How does an antibody grip a helical surface where greasy side chains lie among acidic ones? It has to cover the hydrocarbon without stranding the charges. That is the problem posed by this site on the bacterial toxin Y4kP.

The target: MQLKWTDLAVTDLEKIEVHIAQENSPTVAIDVVINIIDSSHLILSEHPRAGRQGRLKNTRELVINGLPFIVIYRENIITNCIEILRVLHDAQQWPNAD

The starting antibody Fv: VH: QVQLVQSGAEVKKPGASVKVSCKASGYTFTDYVMHWVRQAPGQGLEWMGRIDPLDGGTKYAPRLQDRVTMTRDTSTSTVYMELSSLRSEDTAVYYCARARLGSMAYWGQGTTVTVSS VL: DVVMTQSPLSLPVTLGQPASISCKSSQSLLRGKTVNYLNWFQQRPGQSPRRLIYWASYLDSGVPDRFSGSGSGTDFTLKISRVEAEDVGVYYCMQSLNGLATFGQGTRLEIK

Co-folded model of the target and the binder:
Amino acid sequence: MQLKWTDLAVTDLEKIEVHIAQENSPTVAIDVVINIIDSSHLILSEHPRAGRQGRLKNTRELVINGLPFIVIYRENIITNCIEILRVLHDAQQWPNAD
Amino acid sequence: QVQLVQSGAEVKKPGASVKVSCKASGYTFTDYVMHWVRQAPGQGLEWMGRIDPLDGGTKYAPRLQDRVTMTRDTSTSTVYMELSSLRSEDTAVYYCARARLGSMAYWGQGTTVTVSS
Amino acid sequence: DVVMTQSPLSLPVTLGQPASISCKSSQSLLRGKTVNYLNWFQQRPGQSPRRLIYWASYLDSGVPDRFSGSGSGTDFTLKISRVEAEDVGVYYCMQSLNGLATFGQGTRLEIK
């Protein structure tokens, strides 16, 4: 099953890259981003229901092992793909809590 | 709004050195790796190396590592590429490029360096 | 040293028809199990290069969805579903393993 990353999810990855670069270095930041992508593909391509039931209807949430990030995704059965919708820090309030 | 503005064209004699600058704006300079790439007239792209502006760490293409030096000045948000012992085959357009998501997402306008006797 | 080989080197295409460019790496670009350190660039005449695709298949921001990338390991493909006049230029693949980079030779796309 293929993974497809939405523009918003890619934007989330860029924000994570910038945040980690500020805390460590650009090199460490890209390694973390790669780990998030690699873990998502490894798990969800074989086990699309591995994530817990998500807070939004028809979504699931995958906790990335060893990192404080959650991948929000949905399965599109018609196109036979996994859509990656968001990548959030597990301390973030989401959906917006205002 | 990311902008990379390079220094102007240079004409050099064989055996001289050239130092090209790339001034970054529109982002936090130390957050992203900067690459240098050159292109000889009518030829393809050749990667020269990269610099991490946070600590100044560099990696260079093996073919150039004896002649290339990359530095940065964080107070001016500027990276520099210096190529020594110039030869006619070093005639090229030299580009700086900022990384995003692992590779060269934003490119400078290019700097023409001509090496002629 | 990683060698990147593109084919074809010259690609005349009829306007509105598909185009396909191959890139082969002398070493696997796959890291972990899913990420390929393979990028595609477009250089229009007289312009700086522009990144189209990173990690083999991820479209950069603002790149039209008629462009797509595929492949894994050593064999990669860039496709244009319907060539437009603005697509004229030279296309480069590039590997980016271990903080190093190597470009392919380039493929010149022209409207015939």

Every structure and binding effect here comes from computation, not experiment. Numbering is sequential along each chain, and each mutant is compared with the parent, the best design so far.

What happens with arginine in place of heavy-chain Tyr32, which rests against target Val18 from CDR-H1? Predicted binding is unchanged, and the parent stays. Arginine forms salt bridges with target Glu14 and Glu17, perhaps only repaying the packing it gives up.

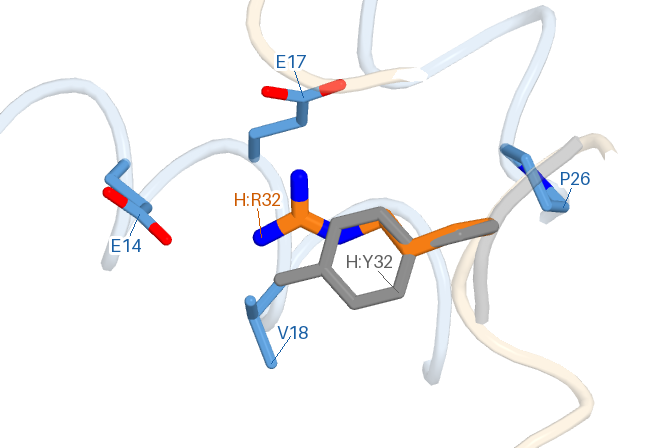
Arginine (orange) in place of heavy-chain Tyr32 (gray), with target Glu14, Glu17 and Val18 (blue). Here and below, any dashes link polar atoms that lie close in one sampled model; some don't hold up in repeat predictions, and the text doesn't count them.

How about lysine in place of light-chain Thr34, a CDR-L1 residue that touches target His41 and hydrogen-bonds to target Asp38 through both backbone and side chain? Computed binding goes down, so threonine remains. The lysine cannot be placed reliably, but losing the short hydroxyl side chain is a plausible cost.

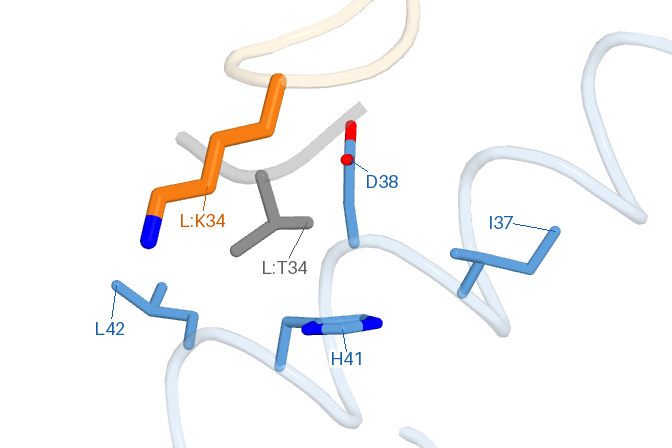
Lysine in place of light-chain Thr34, with target Asp38 and His41.

Next door, light-chain Lys33 lies against target Leu42 and bonds to target Asp38 through its backbone. What does tyrosine do in its place? The modelled interface is about as good as before. Tyrosine keeps the leucine contact, loses the hydrogen bond and is not adopted.

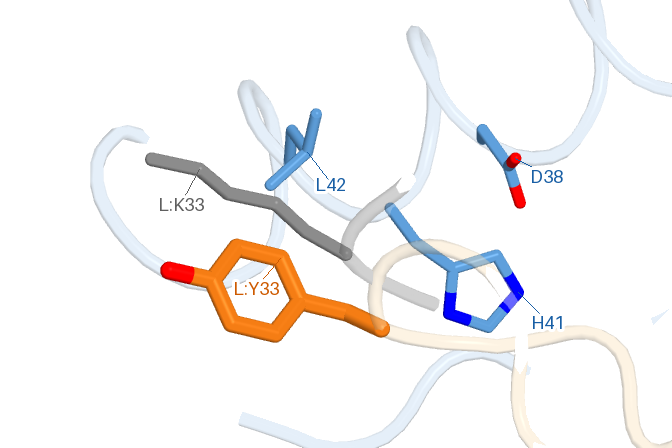
Tyrosine in place of light-chain Lys33, with target Asp38 and Leu42.

And serine in place of light-chain Gly32, which only grazes target Asp38? Computed binding holds level, so glycine stays. Serine hydrogen-bonds to that aspartate and salt bridges appear elsewhere, while light-chain Val35 loses target Ile37. The new polar contacts may do little more than replace bonds to water.

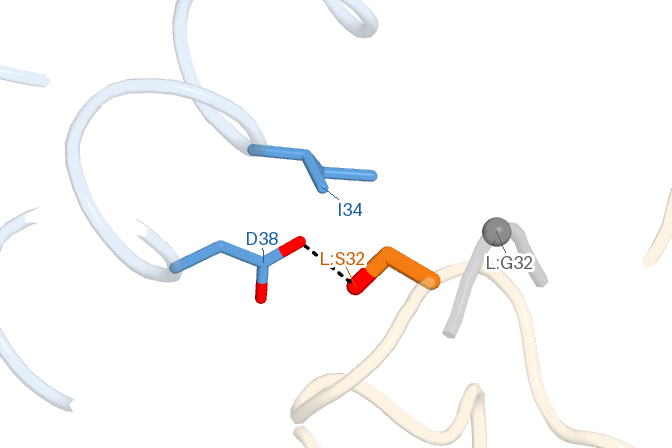
Serine in place of light-chain Gly32, the parent overlaid on the new pose, with target Ile34 and Asp38.

In CDR-L2, light-chain Tyr58 leans on target Trp5 and hydrogen-bonds to it and to target His41. What follows from valine in its place? There is neither a predicted gain nor a loss, and the parent stands. Valine still touches the tryptophan, while light-chain Thr34 picks up contacts that may offset the missing bonds.

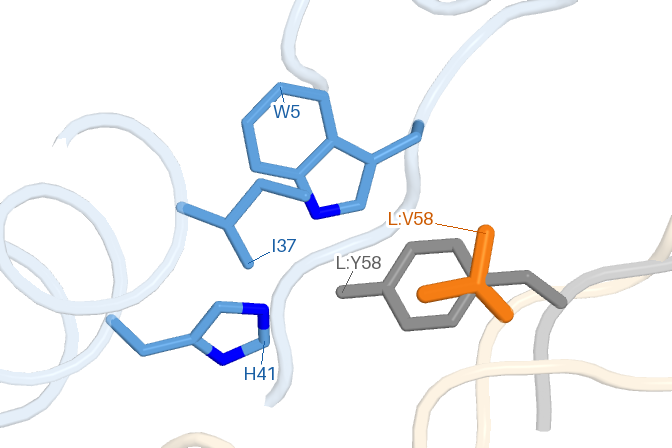
Valine in place of light-chain Tyr58, with target Trp5 and His41.

What of tyrosine in place of heavy-chain Asp52, which meets target Pro26 from CDR-H2? The modelled interface improves greatly, and this mutant becomes the parent. The ring covers target Ala21 and Pro26, a nonpolar patch that probably suits it better than a carboxylate. The pose also shifts: heavy-chain Tyr32 and Arg98 reach target Glu14, the latter by a salt bridge, and heavy-chain Leu54 meets target Gln22. The benefit may therefore extend beyond the ring.

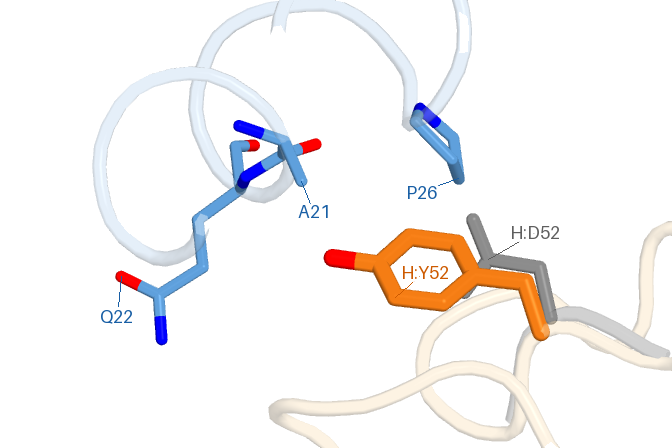
Tyrosine in place of heavy-chain Asp52, the parent overlaid on the new pose, with target Ala21, Gln22 and Pro26.

In the same loop, heavy-chain Asp55 and Gly57 make no lasting contact with the target. What comes of asparagine in place of the aspartate, together with aspartate in place of the glycine? Predicted binding is improved, and both edits carry forward. Neither new residue engages the target steadily, so contacts do not explain the result, and neither edit can be credited alone.

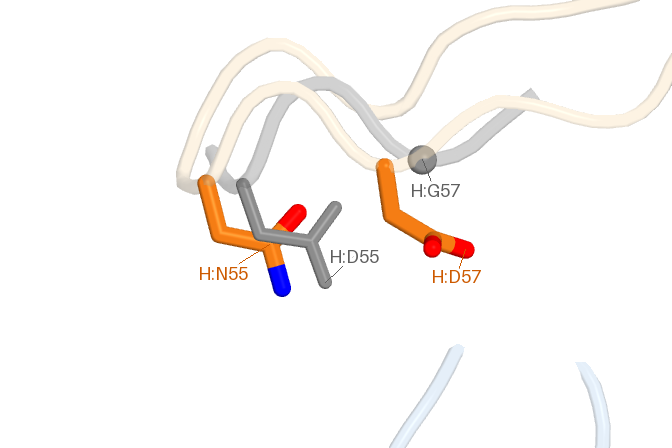
Asparagine and aspartate in place of heavy-chain Asp55 and Gly57, respectively.

Heavy-chain Asp31 touches target Val18 and hydrogen-bonds to target Gln22, while light-chain Val35 sits against target Ile34 and Ile37. What if serine takes the aspartate's place and isoleucine the valine's? Computed binding barely moves, and neither edit is kept. Both positions retain their packing partners, though the bond to the glutamine disappears.

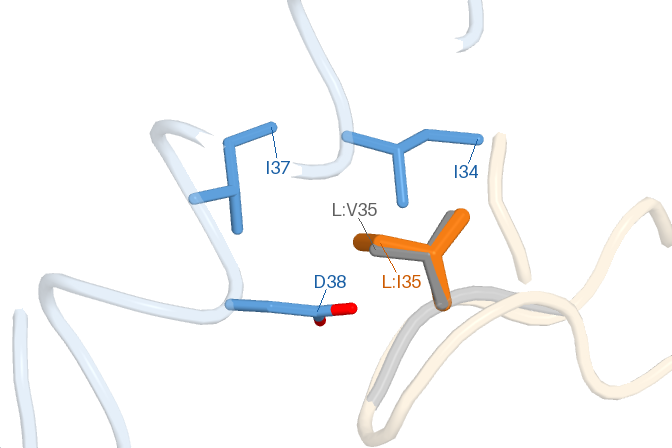
Isoleucine in place of light-chain Val35, with target Ile34 and Ile37.

In CDR-H3, heavy-chain Leu101 contacts target Leu13 and Glu14, its backbone bonding to target Glu17. Light-chain Tyr58 now only brushes target Trp5, Ile37 and His41. How does a mutant fare with threonine in place of that leucine and phenylalanine in place of that tyrosine? The predicted loss is large, and both are dropped. Phenylalanine settles against target Trp5, while threonine keeps only target Glu14. The lost leucine contacts are a likely cause, but the paired edits leave that unproven.

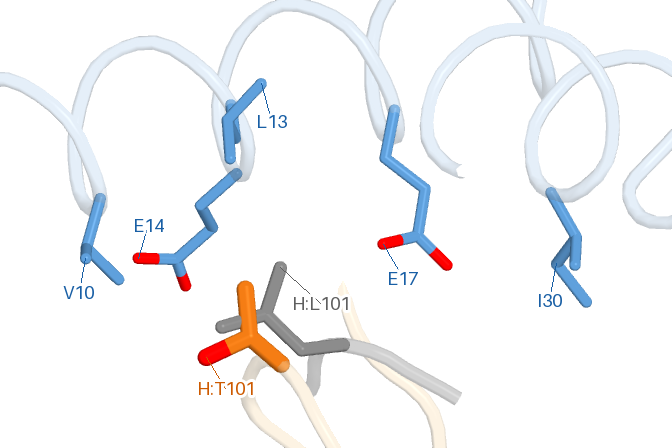
Threonine in place of heavy-chain Leu101, with target Leu13, Glu14 and Glu17.

What about tryptophan in place of that same loosely seated light-chain Tyr58? Computed binding goes up sharply, giving a new parent. The indole packs against target Trp5, Leu13 and Ile37. Valine and phenylalanine reach only the first of these, so the larger ring probably succeeds by spanning the hydrophobic patch.

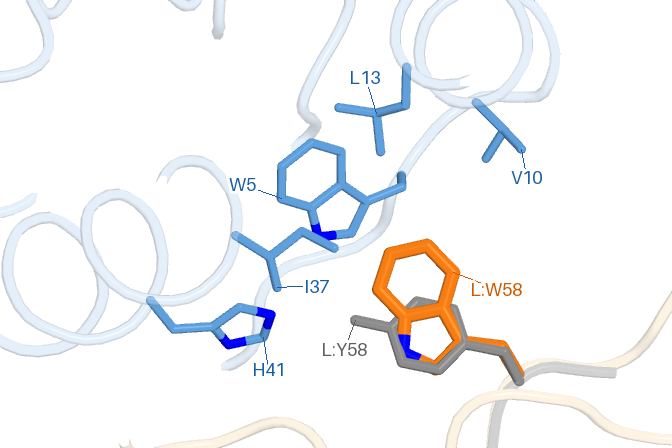
Tryptophan in place of light-chain Tyr58, with target Trp5, Leu13 and Ile37.

What is the effect of asparagine in place of light-chain Ser96, a CDR-L3 residue with no regular target partner? Predicted binding is unchanged, and serine stays. Asparagine finds no partner either, although light-chain Lys33 gains packing against target Asp38.

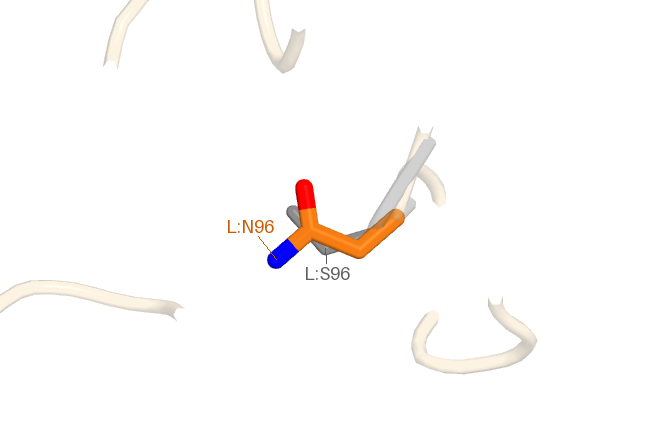
Asparagine in place of light-chain Ser96.

Heavy-chain Tyr52 now covers target Ala21 and Pro26 and hydrogen-bonds to the backbone of target Ala21 and Gln22. What happens with aspartate back in its place? The modelled interface fares about the same, and the parent keeps tyrosine. Aspartate has no stable contact and other heavy-chain packing is lost, while light-chain Arg31 gains target Ile30. These contacts do not explain why the reversal costs so little; perhaps the intervening edits make the ring less necessary.

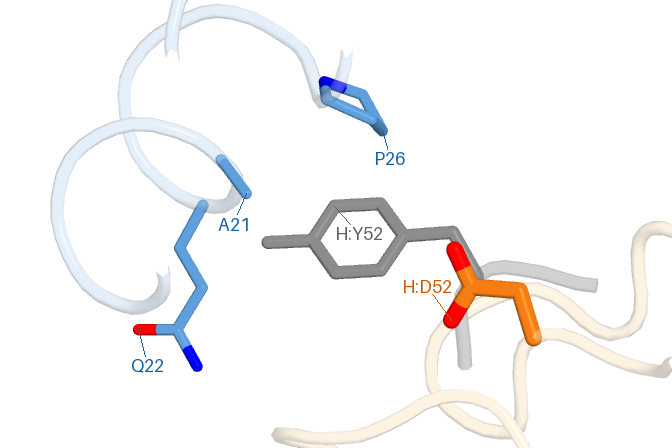
Aspartate in place of heavy-chain Tyr52, with target Ala21, Gln22 and Pro26.

How about tyrosine in place of light-chain Arg31, which forms a salt bridge with target Asp31 and touches target Ile34? Computed binding stays level, so arginine remains. Tyrosine lies along target Ile34, Asn35 and Asp38 and hydrogen-bonds to the asparagine, apparently a fair exchange for the charge pair.

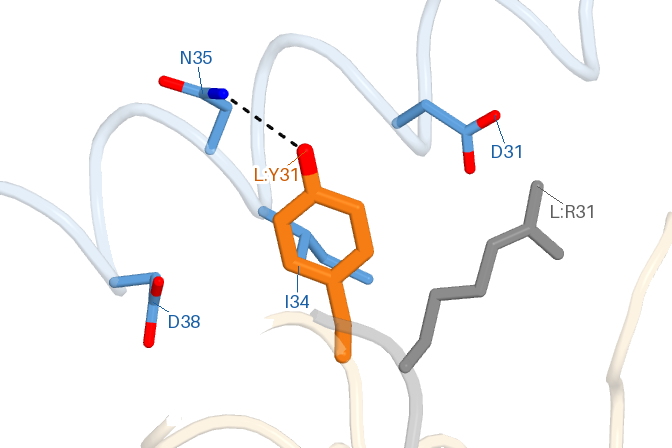
Tyrosine in place of light-chain Arg31, with target Asp31, Ile34, Asn35 and Asp38.

And alanine in place of light-chain Val35, still resting on target Ile34 and Ile37? No clear predicted gain or loss follows, and valine stays. Alanine reaches only target Ile34, but light-chain Trp55 now touches that residue too, possibly compensating.

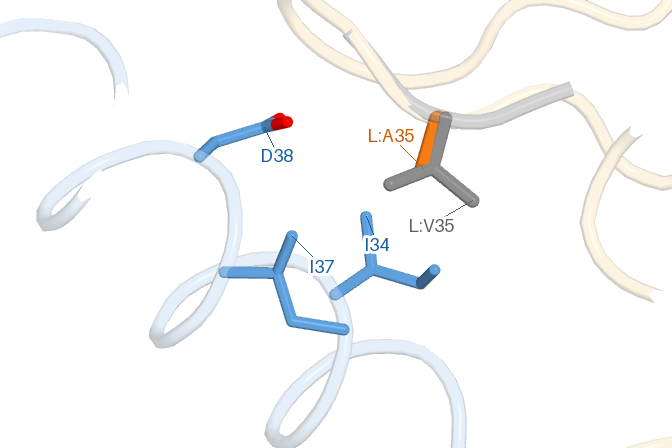
Alanine in place of light-chain Val35, with target Ile34 and Ile37.

What does lysine do in place of light-chain Arg31, the partner of target Asp31 and Ile34? Predicted binding is unchanged, leaving the parent as it is. Lysine preserves the salt bridge and gives up the isoleucine, a loss that new packing by light-chain Trp55 may cover.

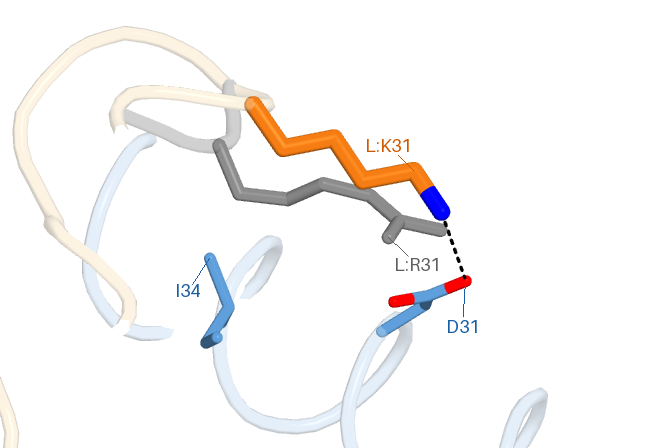
Lysine in place of light-chain Arg31, with target Asp31 and Ile34.

The best design of the series thus carries heavy-chain Tyr52, Asn55 and Asp57 with light-chain Trp58. Its interface is modelled with confidence, and its predicted binding is far better than that of the start.

Its sequence: VH: QVQLVQSGAEVKKPGASVKVSCKASGYTFTDYVMHWVRQAPGQGLEWMGRIYPLNGDTKYAPRLQDRVTMTRDTSTSTVYMELSSLRSEDTAVYYCARARLGSMAYWGQGTTVTVSS VL: DVVMTQSPLSLPVTLGQPASISCKSSQSLLRGKTVNYLNWFQQRPGQSPRRLIYWASWLDSGVPDRFSGSGSGTDFTLKISRVEAEDVGVYYCMQSLNGLATFGQGTRLEIK

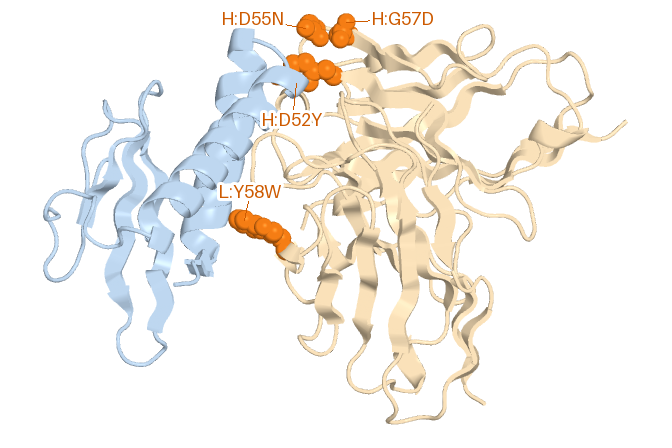
The final complex, with the target pale blue, the binder pale orange and side chains that differ from the start as orange spheres.

So what does this target want? The predictions favor broad aromatic side chains on its nonpolar patches: tryptophan at light-chain 58 across target Trp5, Leu13 and Ile37, and tyrosine at heavy-chain 52 over target Ala21 and Pro26, though the tyrosine's advantage depends on the surrounding design. They also favor heavy-chain Asn55 and Asp57 as a pair, for reasons unknown.

The acids find partners in the models: heavy-chain Arg98 and Arg100 for target Glu14, and the small, polar light-chain Thr34 for target Asp38. Light-chain 31 accepts a basic residue or tyrosine, and light-chain 35 accepts aliphatic side chains of several sizes. Extra salt bridges or hydrogen bonds bring no dependable predicted gain. The predictions argue against lysine at light-chain 34 and, less certainly because it comes paired with phenylalanine at light-chain 58, against trading the hydrophobic reach of heavy-chain Leu101 for threonine.